A leucine in the last turn of a helix offers a binder two things at once: a greasy side chain to lean on and a backbone open to hydrogen bonding. Such a leucine sits in the site explored here, on a LysR family transcriptional regulator from Hyphomicrobiales. The binder is a 125-residue nanobody.

The target sequence, which may be just one domain of the protein: MDAEALNTFLTVYRQRGFSNAARVLNRTQPAISHRISLLEQELGIPLFERMSTGIALSQAGRVLLPYP

The starting nanobody: QVQLVESGGGVVQPGRSLRLSCAASGSISGIRLLGWYRQAPGKQRELVASIAIDGSYTNYADSVKGRFTISRDNSKNTMYLQMNSLKPEDTAVYYCYALVISGLYASSSGTGFYWGQGTQVTVSS

In silico complex, binder last:
């Protein structure tokens, strides 16, 4: 289980976007996206969905948010 | 700290059923996802089923779809795996797991993956 992938997911949430997370983590946006995809496979849940305007947090992904 | 305890394993004939239970205790308020993995001798651990803490999402491995059902008891901190139509290929140690998120960062105290000790399921003809 990849703790770095979980940190990447939470950073995308905290920074409100893949581009912002990539800057904070000193990675490319495709690298961030790939890491998230691997996490989704390991957990068996979608965290983000593709949309015509980009990628958005999925309904199932909202369950993993750190707030009540 | 979250503790997970599995139960319900055993030895059964093909075609029979077992129900596994996973009881969670300790600092459980941060649990976001619960699930089951299994590991057969000489193989890597594989995802069997998972369920979001609020019950809004479930997932199953293709090999168990239609035969296994994951569920939670809302009044208890207990998760179940109903395993029907068992096959010899289902023989494995079954582990429950929990994903806990207690802060905004993966390094936050208590955030991470927690595993039980495992329960043996043996399906033999």
């Amino acid at each position: 289980m990849d703790a770095e992938a979980l940190n990447t997911f939470l950073t995308v949430y905290r920074q409100r976007g893949f581009s912002n997370a990539a800057r904070v983590l000193n990675r490319t946006q495709p690298a961030i996206s790939h890491r998230i995809s691997l996490l989704e496979q390991e957990l068996g849940i979608p965290l983000f969905e593709r949309m015509s305007t980009g990628i958005a947090l999925s309904q199932a992904g909202r369950v993993l948010l750190p707030y009540p | 700290q979250v503790q997970l305890v599995e139960s319900g394993g055993g030895v059964v004939q093909p075609g029979r059923s077992l129900r596994l239970s996973c009881a969670a205790s300790g600092s459980i308020s941060g649990i976001r996802l619960l699930g089951w993995y299994r590991q057969a001798p000489g193989k890597q651990r594989e995802l069997v089923a998972s369920i979001a803490i609020d019950g809004s999402y479930t997932n199953y491995a293709d090999s168990v779809k239609g035969r296994f059902t994951i569920s939670r008891d809302n009044s208890k901190n207990t998760m179940y795996l109903q395993m029907n139509s068992l096959k010899p290929e289902d023989t494995a140690v079954y582990y429950c797991y929990a994903l806990v998120i207690s802060g905004l960062y993966a390094s936050s105290s208590g955030t991470g993956f927690y595993w039980g000790q495992g329960t043996q399921v043996t399906v033999s003809s």

Every structure and outcome below is computed rather than measured, so the effects on binding, however plausible, remain predictions. Residues are numbered sequentially along each chain, not by an antibody scheme.

The target's leucine is Leu43, and at the start the nanobody meets it with Leu33, Ser50, Leu99 and Phe113. The nanobody's three binding loops, CDR1 to CDR3, also reach the target's helix around Val63 and Leu64 and its N-terminal helix. Each step modifies the best design so far and is compared with it.

## Step 1: Gly30Tyr

Gly30, in CDR1, has no steady contact with the target. What happens with an aromatic ring there?

Result: Gly30Tyr is a far better predicted binder and becomes the best design so far. The tyrosine only grazes the target's Pro66. Elsewhere, nanobody Asp54, Ile101 and Leu104 gain contacts with target Val63, Leu6 and Tyr67, respectively, while Arg32 stops packing against Val63. The benefit may come from how the loops settle, more than from the ring's own contact.

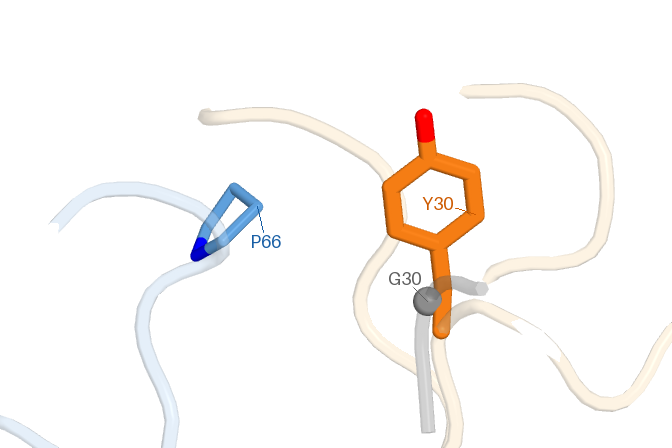
Gly30Tyr beside Pro66, with the old side chain in gray, the new one in orange and target residues in blue. Throughout, dashed lines are the polar contacts of just the one model drawn; the text follows the consensus of the predictions, so the two can differ.

## Step 2: Gly112Asp

Gly112, in CDR3, brushes the target's Leu6. Is there a place for an acidic side chain here?

Result: The variant is a much poorer predicted binder, with no reliable docking position. A charge beside leucine could be costly, or the loop may need glycine's flexibility.

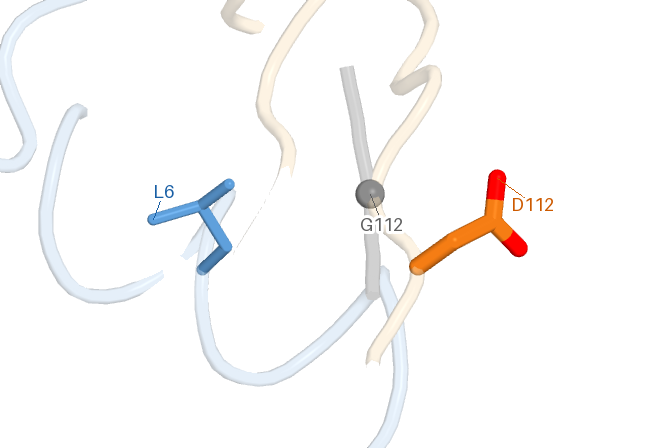
Gly112Asp and the target's Leu6.

## Step 3: Asp54Asn/Tyr57Asp/Ser102Trp

In CDR2, Asp54 rests on the target's Val63, and Tyr57 covers its Ile45, Pro46 and Ala60. Ser102, in CDR3, just reaches target Pro66. How do the three substitutions fare together?

Result: They make a far poorer predicted binder that cannot be placed with confidence. Putting aspartate over a nonpolar patch is a plausible cause, but the three effects cannot be separated.

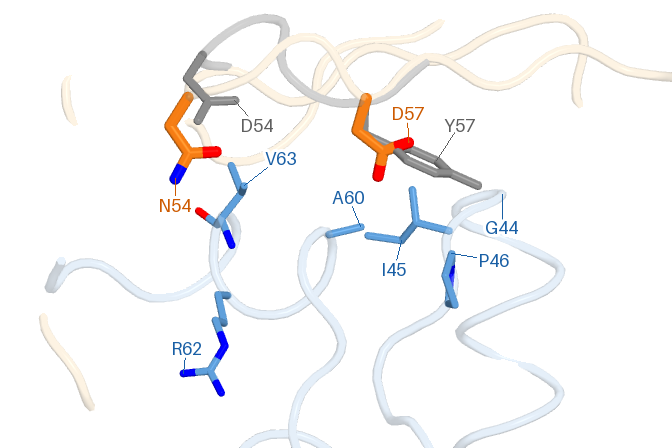
Tyr57Asp and Asp54Asn laid onto the earlier design's pose, near target Ile45, Pro46, Ala60 and Val63.

## Step 4: Ser56Thr

Ser56, in CDR2, lightly touches the target's Val63. Does an extra methyl group matter?

Result: Predicted binding is about the same, and serine stays. Threonine skims target Gln59 and Val63, apparently too lightly to make a difference.

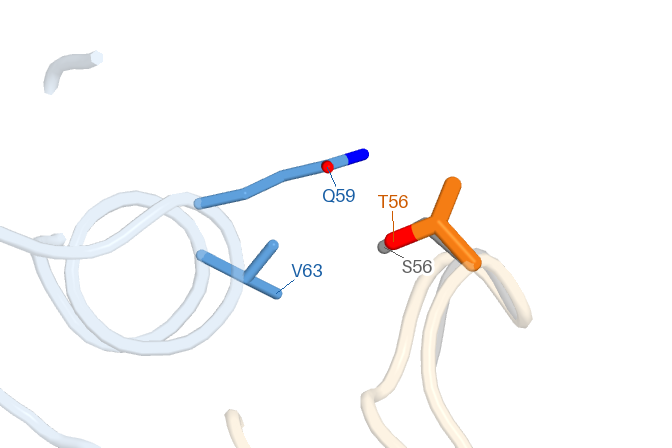
Ser56Thr with the target's Gln59 and Val63.

## Step 5: Gly112Gln

How does uncharged glutamine do in place of CDR3's Gly112, at the edge of the target's Leu6?

Result: This is a much poorer predicted binder, again without a dependable pose. Charge alone therefore cannot explain both substitutions. Limited room, or a backbone shape that favors glycine, would fit both.

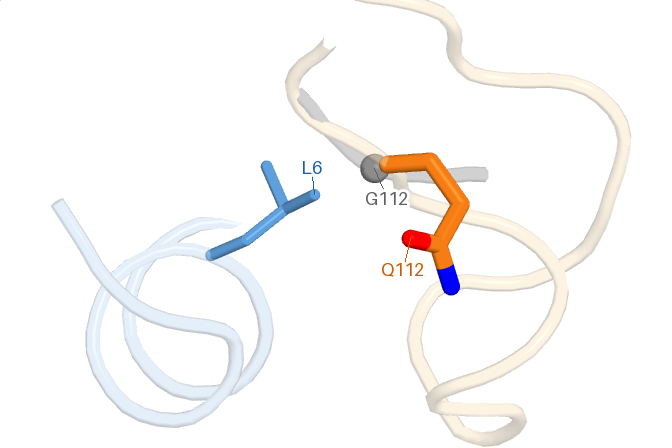
Gly112Gln laid onto the earlier design's pose, next to target Leu6.

## Step 6: Ala52Met

Ala52, in CDR2, sits against the target's Val63. What does a long, flexible side chain do here?

Result: The variant is a comparable predicted binder and is not kept. Methionine reaches target Ile45, Ala60, Val63 and Leu64. However, nanobody Arg32 loses its hydrogen bond to the target's Leu65 backbone, and Tyr57 and Leu104 lose their contacts with target Ala60 and Tyr67. Gains and losses may cancel.

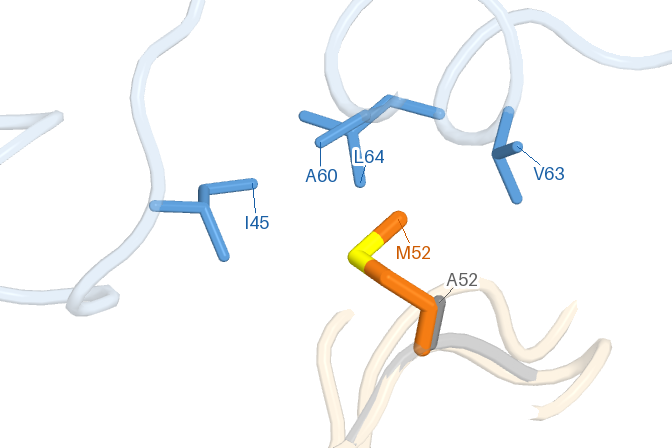
Ala52Met among target Ile45, Ala60, Val63 and Leu64.

## Step 7: Gly103Ile

Gly103, in CDR3, makes glancing contact with the target's Leu10 and Pro66. Do these nonpolar neighbors suit an isoleucine?

Result: Gly103Ile is a far poorer predicted binder, and its placement is uncertain. The branched side chain may crowd the loop or restrict its bend.

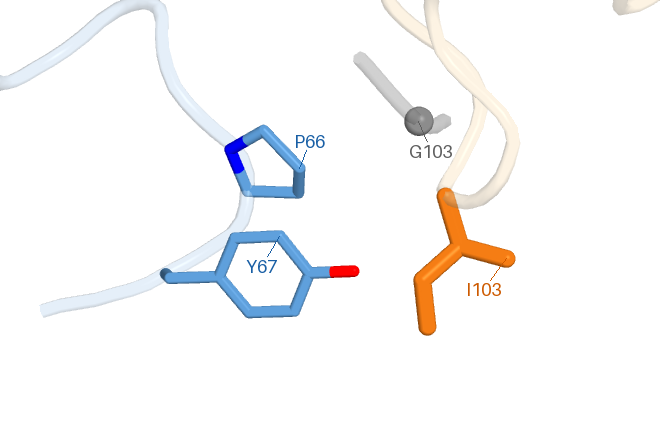
Gly103Ile laid onto the earlier design's pose, near target Pro66 and Tyr67.

## Step 8: Tyr30Phe/Arg32Asn/Tyr57Leu

In CDR1, Tyr30 grazes the target's Pro66, while Arg32 lies against its Leu64 and hydrogen bonds to the backbone of Val63 and Leu65. CDR2's Tyr57 covers target Ile45, Pro46 and Ala60. What if all three shrink?

Result: The combination is a much poorer predicted binder. Asn32 preserves arginine's contacts, but Phe30 now brushes target Tyr67 and Leu57 misses Pro46. Nanobody Phe113 also comes off target Leu43, and Asp54 and Leu104 lose the contacts gained in step 1. These scattered losses may add up, with no single substitution clearly responsible.

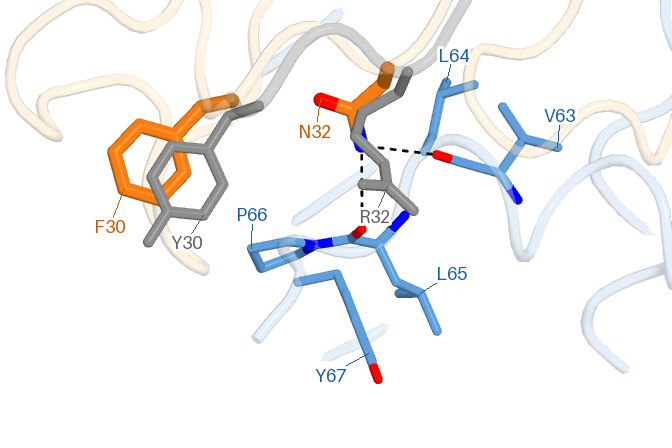
Arg32Asn and Tyr30Phe along the target's stretch from Val63 to Tyr67.

## Step 9: Tyr105Thr

Tyr105, in CDR3, lies against the target's Arg14. Can a small hydroxyl-bearing residue take its place?

Result: Threonine gives a poorer predicted binder. It only skims target Leu10 and Arg14, and nanobody Arg32 loses its bond to the target's Leu65 backbone. A broad ring probably suits arginine's long, flat-tipped side chain better.

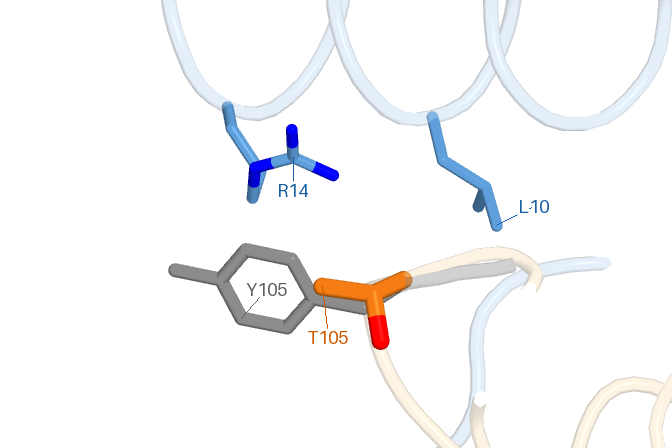
Tyr105Thr with the target's Leu10 and Arg14.

## Step 10: Tyr57Trp/Asn59Leu/Tyr105His

In CDR2, Tyr57 covers the target's Ile45, Pro46 and Ala60, and Asn59 hydrogen bonds to the backbone of its Gly44. CDR3's Tyr105 leans on target Arg14. What comes of changing all three?

Result: A far poorer predicted binder emerges, with no trustworthy pose. Tryptophan adds bulk, leucine's side chain cannot hydrogen bond and histidine offers a smaller ring. Any of these could contribute.

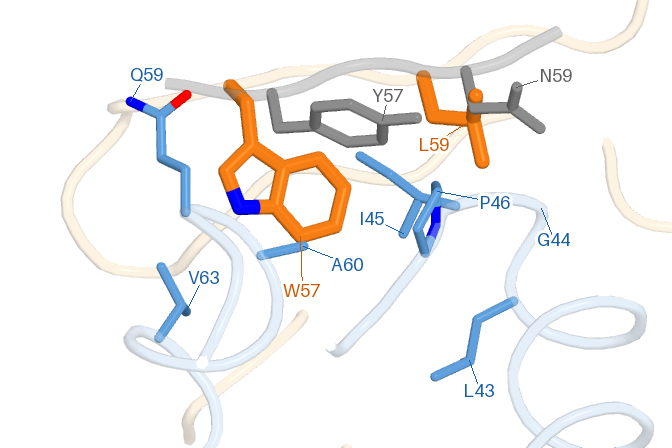
Tyr57Trp and Asn59Leu by the target's Gly44, Ile45, Pro46 and Ala60.

## Step 11: Gly103Lys

What about a flexible, charged lysine for CDR3's Gly103, near the target's Leu10 and Pro66?

Result: The variant is a much poorer predicted binder, and its pose shifts. Lysine finds no steady partner. Nanobody Tyr105 gains contacts with target Leu6, Leu10 and Leu64, but Leu33 and Ser50 let go of target Leu43. Since isoleucine also fared badly, the loop likely depends on glycine's small size or flexibility.

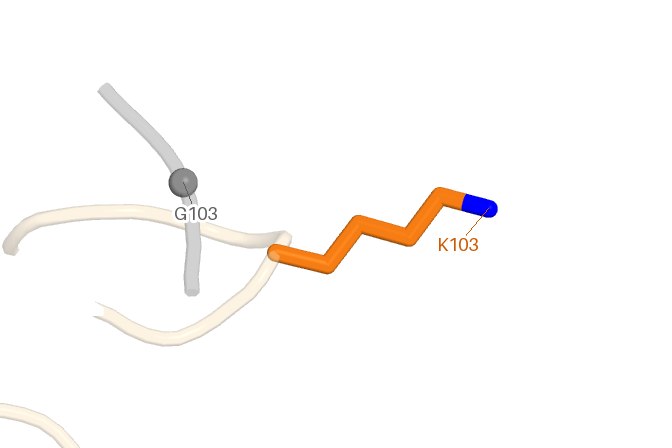
Gly103Lys, with the old binder laid onto the new pose and no target residue close enough to draw.

## Step 12: Ser50Ile

Ser50, in CDR2, hydrogen bonds to the backbone of the target's Leu43. How does a nonpolar side chain compare?

Result: Ser50Ile is a poorer predicted binder. Isoleucine makes only faint contact with Leu43, and nanobody Leu99 slips off that residue too, although it picks up target Met1. The likely cost is leaving the target's backbone without its polar partner.

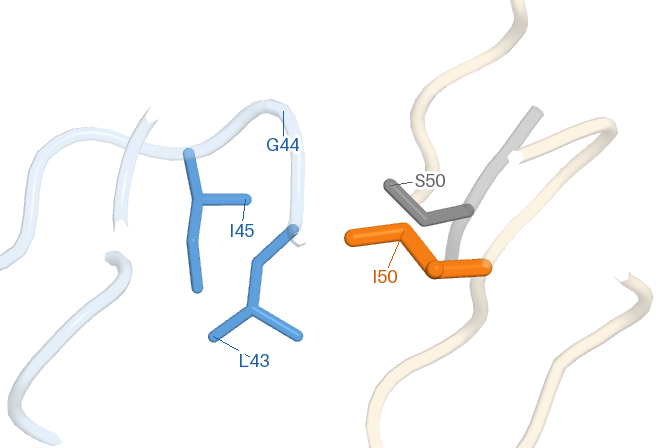
Ser50Ile beside target Leu43, Gly44 and Ile45.

## Step 13: Ala52Leu

How does leucine fare in place of CDR2's Ala52, against the target's Val63?

Result: It makes a better predicted binder and is carried forward. Leu52 contacts target Ala60 and Val63. The gain comes even though nanobody Tyr57 leaves Ala60, and Arg32 and Asn59 lose their bonds to the target's Leu65 and Gly44. Methionine touched more residues without helping, so leucine's compact shape may be what counts.

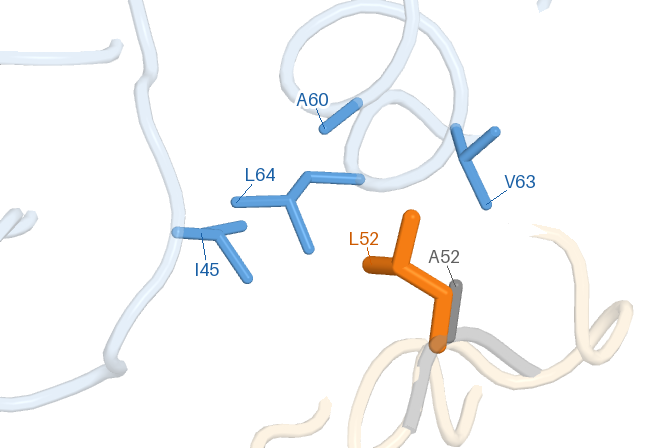
Ala52Leu among target Ile45, Ala60, Val63 and Leu64.

## Step 14: Arg32Tyr

CDR1's Arg32 now bonds to the target's Val63 backbone and rests on its Leu64. What does a ring do in this spot?

Result: The design is a far poorer predicted binder. Tyr32 lies against target Leu64 and Pro66, without the hydrogen bond. Nanobody Tyr30, Ile101 and Leu104 lose contact with target Pro66, Leu6 and Tyr67, respectively, suggesting that the rigid ring displaces its neighbors.

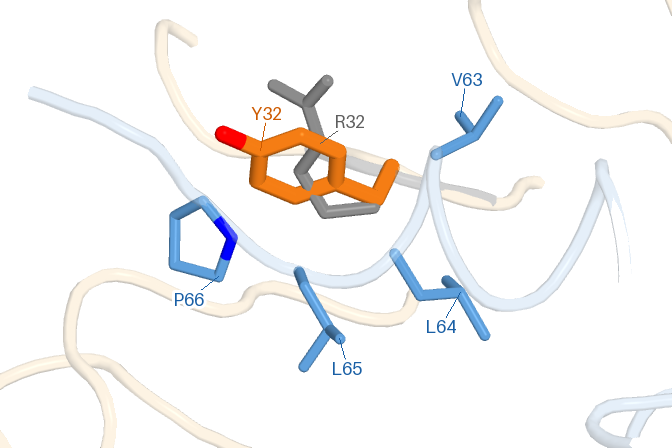
Arg32Tyr with the target's Val63, Leu64, Leu65 and Pro66.

## Step 15: Arg32Gly/Tyr57Arg/Tyr97Phe

Arg32 engages the target's Val63 and Leu64, and Tyr57 covers its Ile45 and Pro46. Tyr97, at the base of CDR3, grazes target Glu42 and Leu43. How does this trio of substitutions fare?

Result: The variant is a better predicted binder, and all three are kept. Gly32 only brushes Val63 and Leu64, Arg57 retains Pro46, and Phe97 meets target Met1. Nanobody Leu33 gains target Ile45, while Ile101 moves from target Leu6 and Leu64 to Phe9 and Leu10. Repacking may explain the gain, but no one substitution can be credited. Arg32's hydrogen bond is evidently dispensable in this setting.

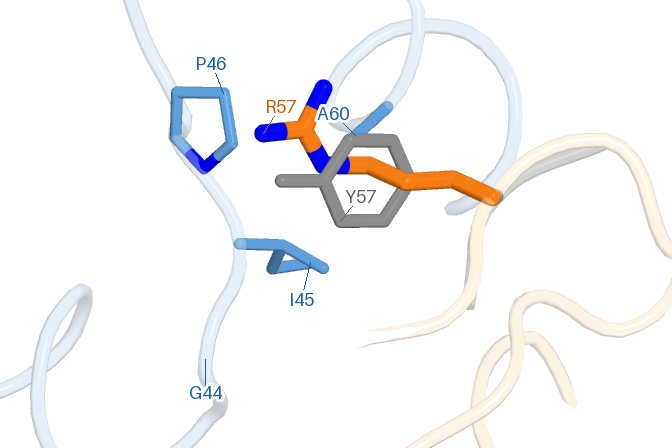
Tyr57Arg near target Gly44, Ile45, Pro46 and Ala60.

## Step 16: Leu52Phe

CDR2's Leu52 nestles against the target's Ala60 and Val63. How does the patch respond to a larger, aromatic residue?

Result: Leu52Phe is a much poorer predicted binder, with no convincing pose. The space seems to accept leucine or pliable methionine, but not a stiff ring.

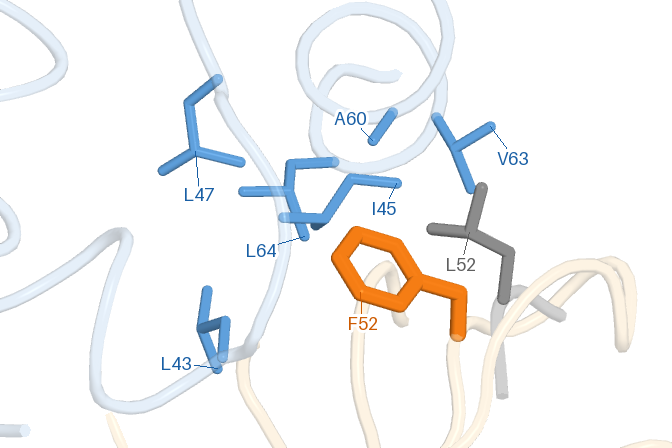
Leu52Phe among target Leu43, Ile45, Ala60, Val63 and Leu64.

## Step 17: Leu33Tyr

Leu33, in CDR1, contacts the target's Leu43 and Ile45. What changes with a tyrosine?

Result: The variant is an about equally good predicted binder, so leucine remains. Tyr33 keeps both contacts and hydrogen bonds to the target's Leu43 backbone, while nanobody Ser50 loses its own bond there. With other small gains and losses around the interface, this looks like an even exchange.

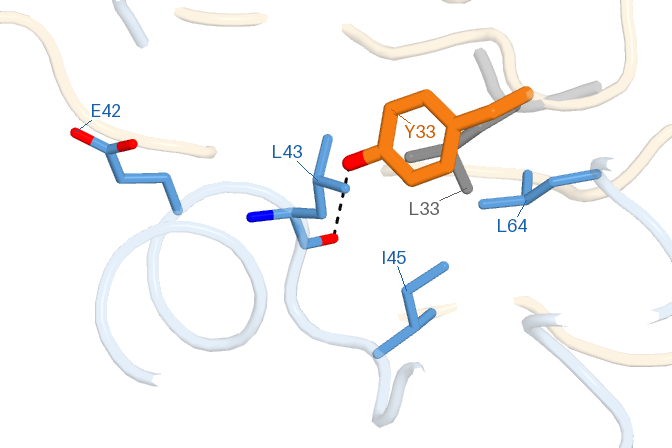
Leu33Tyr with target Glu42, Leu43, Ile45 and Leu64.

## Step 18: Ser50Val/Ala106Thr/Thr111Tyr

CDR2's Ser50 bonds to the target's Leu43 backbone. In CDR3, Ala106 sits on target Leu6 and Asn7, and Thr111 just reaches Leu6. What is the combined effect of replacing them?

Result: This is a far poorer predicted binder. Tyr111 spreads over target Ala3, Leu6, Asn7 and Leu10, but Thr106 has no steady contact. Val50 loses the hydrogen bond, though nanobody Asn59 forms one to Leu43, and Leu99 comes off Leu43. The pattern resembles Ser50Ile, but the cause is not isolated.

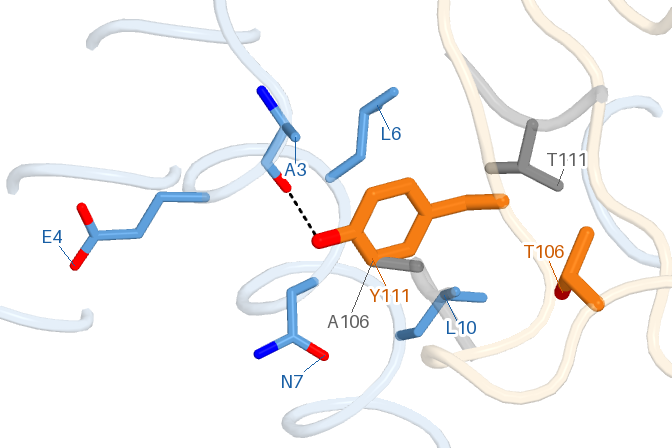
Thr111Tyr and Ala106Thr along target Ala3, Leu6, Asn7 and Leu10.

## What this target wants

The best design overall comes from step 15 and carries Gly30Tyr/Arg32Gly/Ala52Leu/Tyr57Arg/Tyr97Phe. It is a far better predicted binder than the starting nanobody, and its interface is modelled with confidence.

Its sequence: QVQLVESGGGVVQPGRSLRLSCAASGSISYIGLLGWYRQAPGKQRELVASILIDGSRTNYADSVKGRFTISRDNSKNTMYLQMNSLKPEDTAVYYCFALVISGLYASSSGTGFYWGQGTQVTVSS

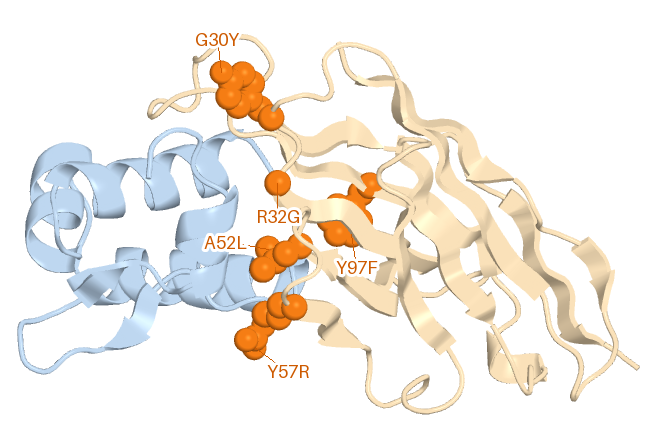
The final complex, with the target in pale blue, the nanobody in pale orange and side chains that differ from the start as orange spheres.

The predictions favor a largely nonpolar interface, edged with hydrogen bonds to the target's backbone. Nanobody Leu33, Leu99 and Phe113 surround target Leu43, while Ser50 and framework Tyr37 bond to the backbone of Leu43 and Glu42. From CDR3, Ile101 covers target Phe9, Leu10 and Leu65, Leu104 reaches Tyr13, Arg14 and Tyr67, and Ala106 sits on Leu6 and Asn7.

Among the nanobody positions tested, the predictions favor tyrosine at 30 near target Pro66, a small polar residue at 50, a mid-sized aliphatic residue at 52 against target Ala60 and Val63, and tyrosine at 105 against target Arg14. Gly32, Arg57 and Phe97 are supported only as a set. The predictions argue against replacing Gly103 or Gly112, putting a tyrosine at 32 or a phenylalanine at 52, and trading Ser50 for a branched nonpolar side chain.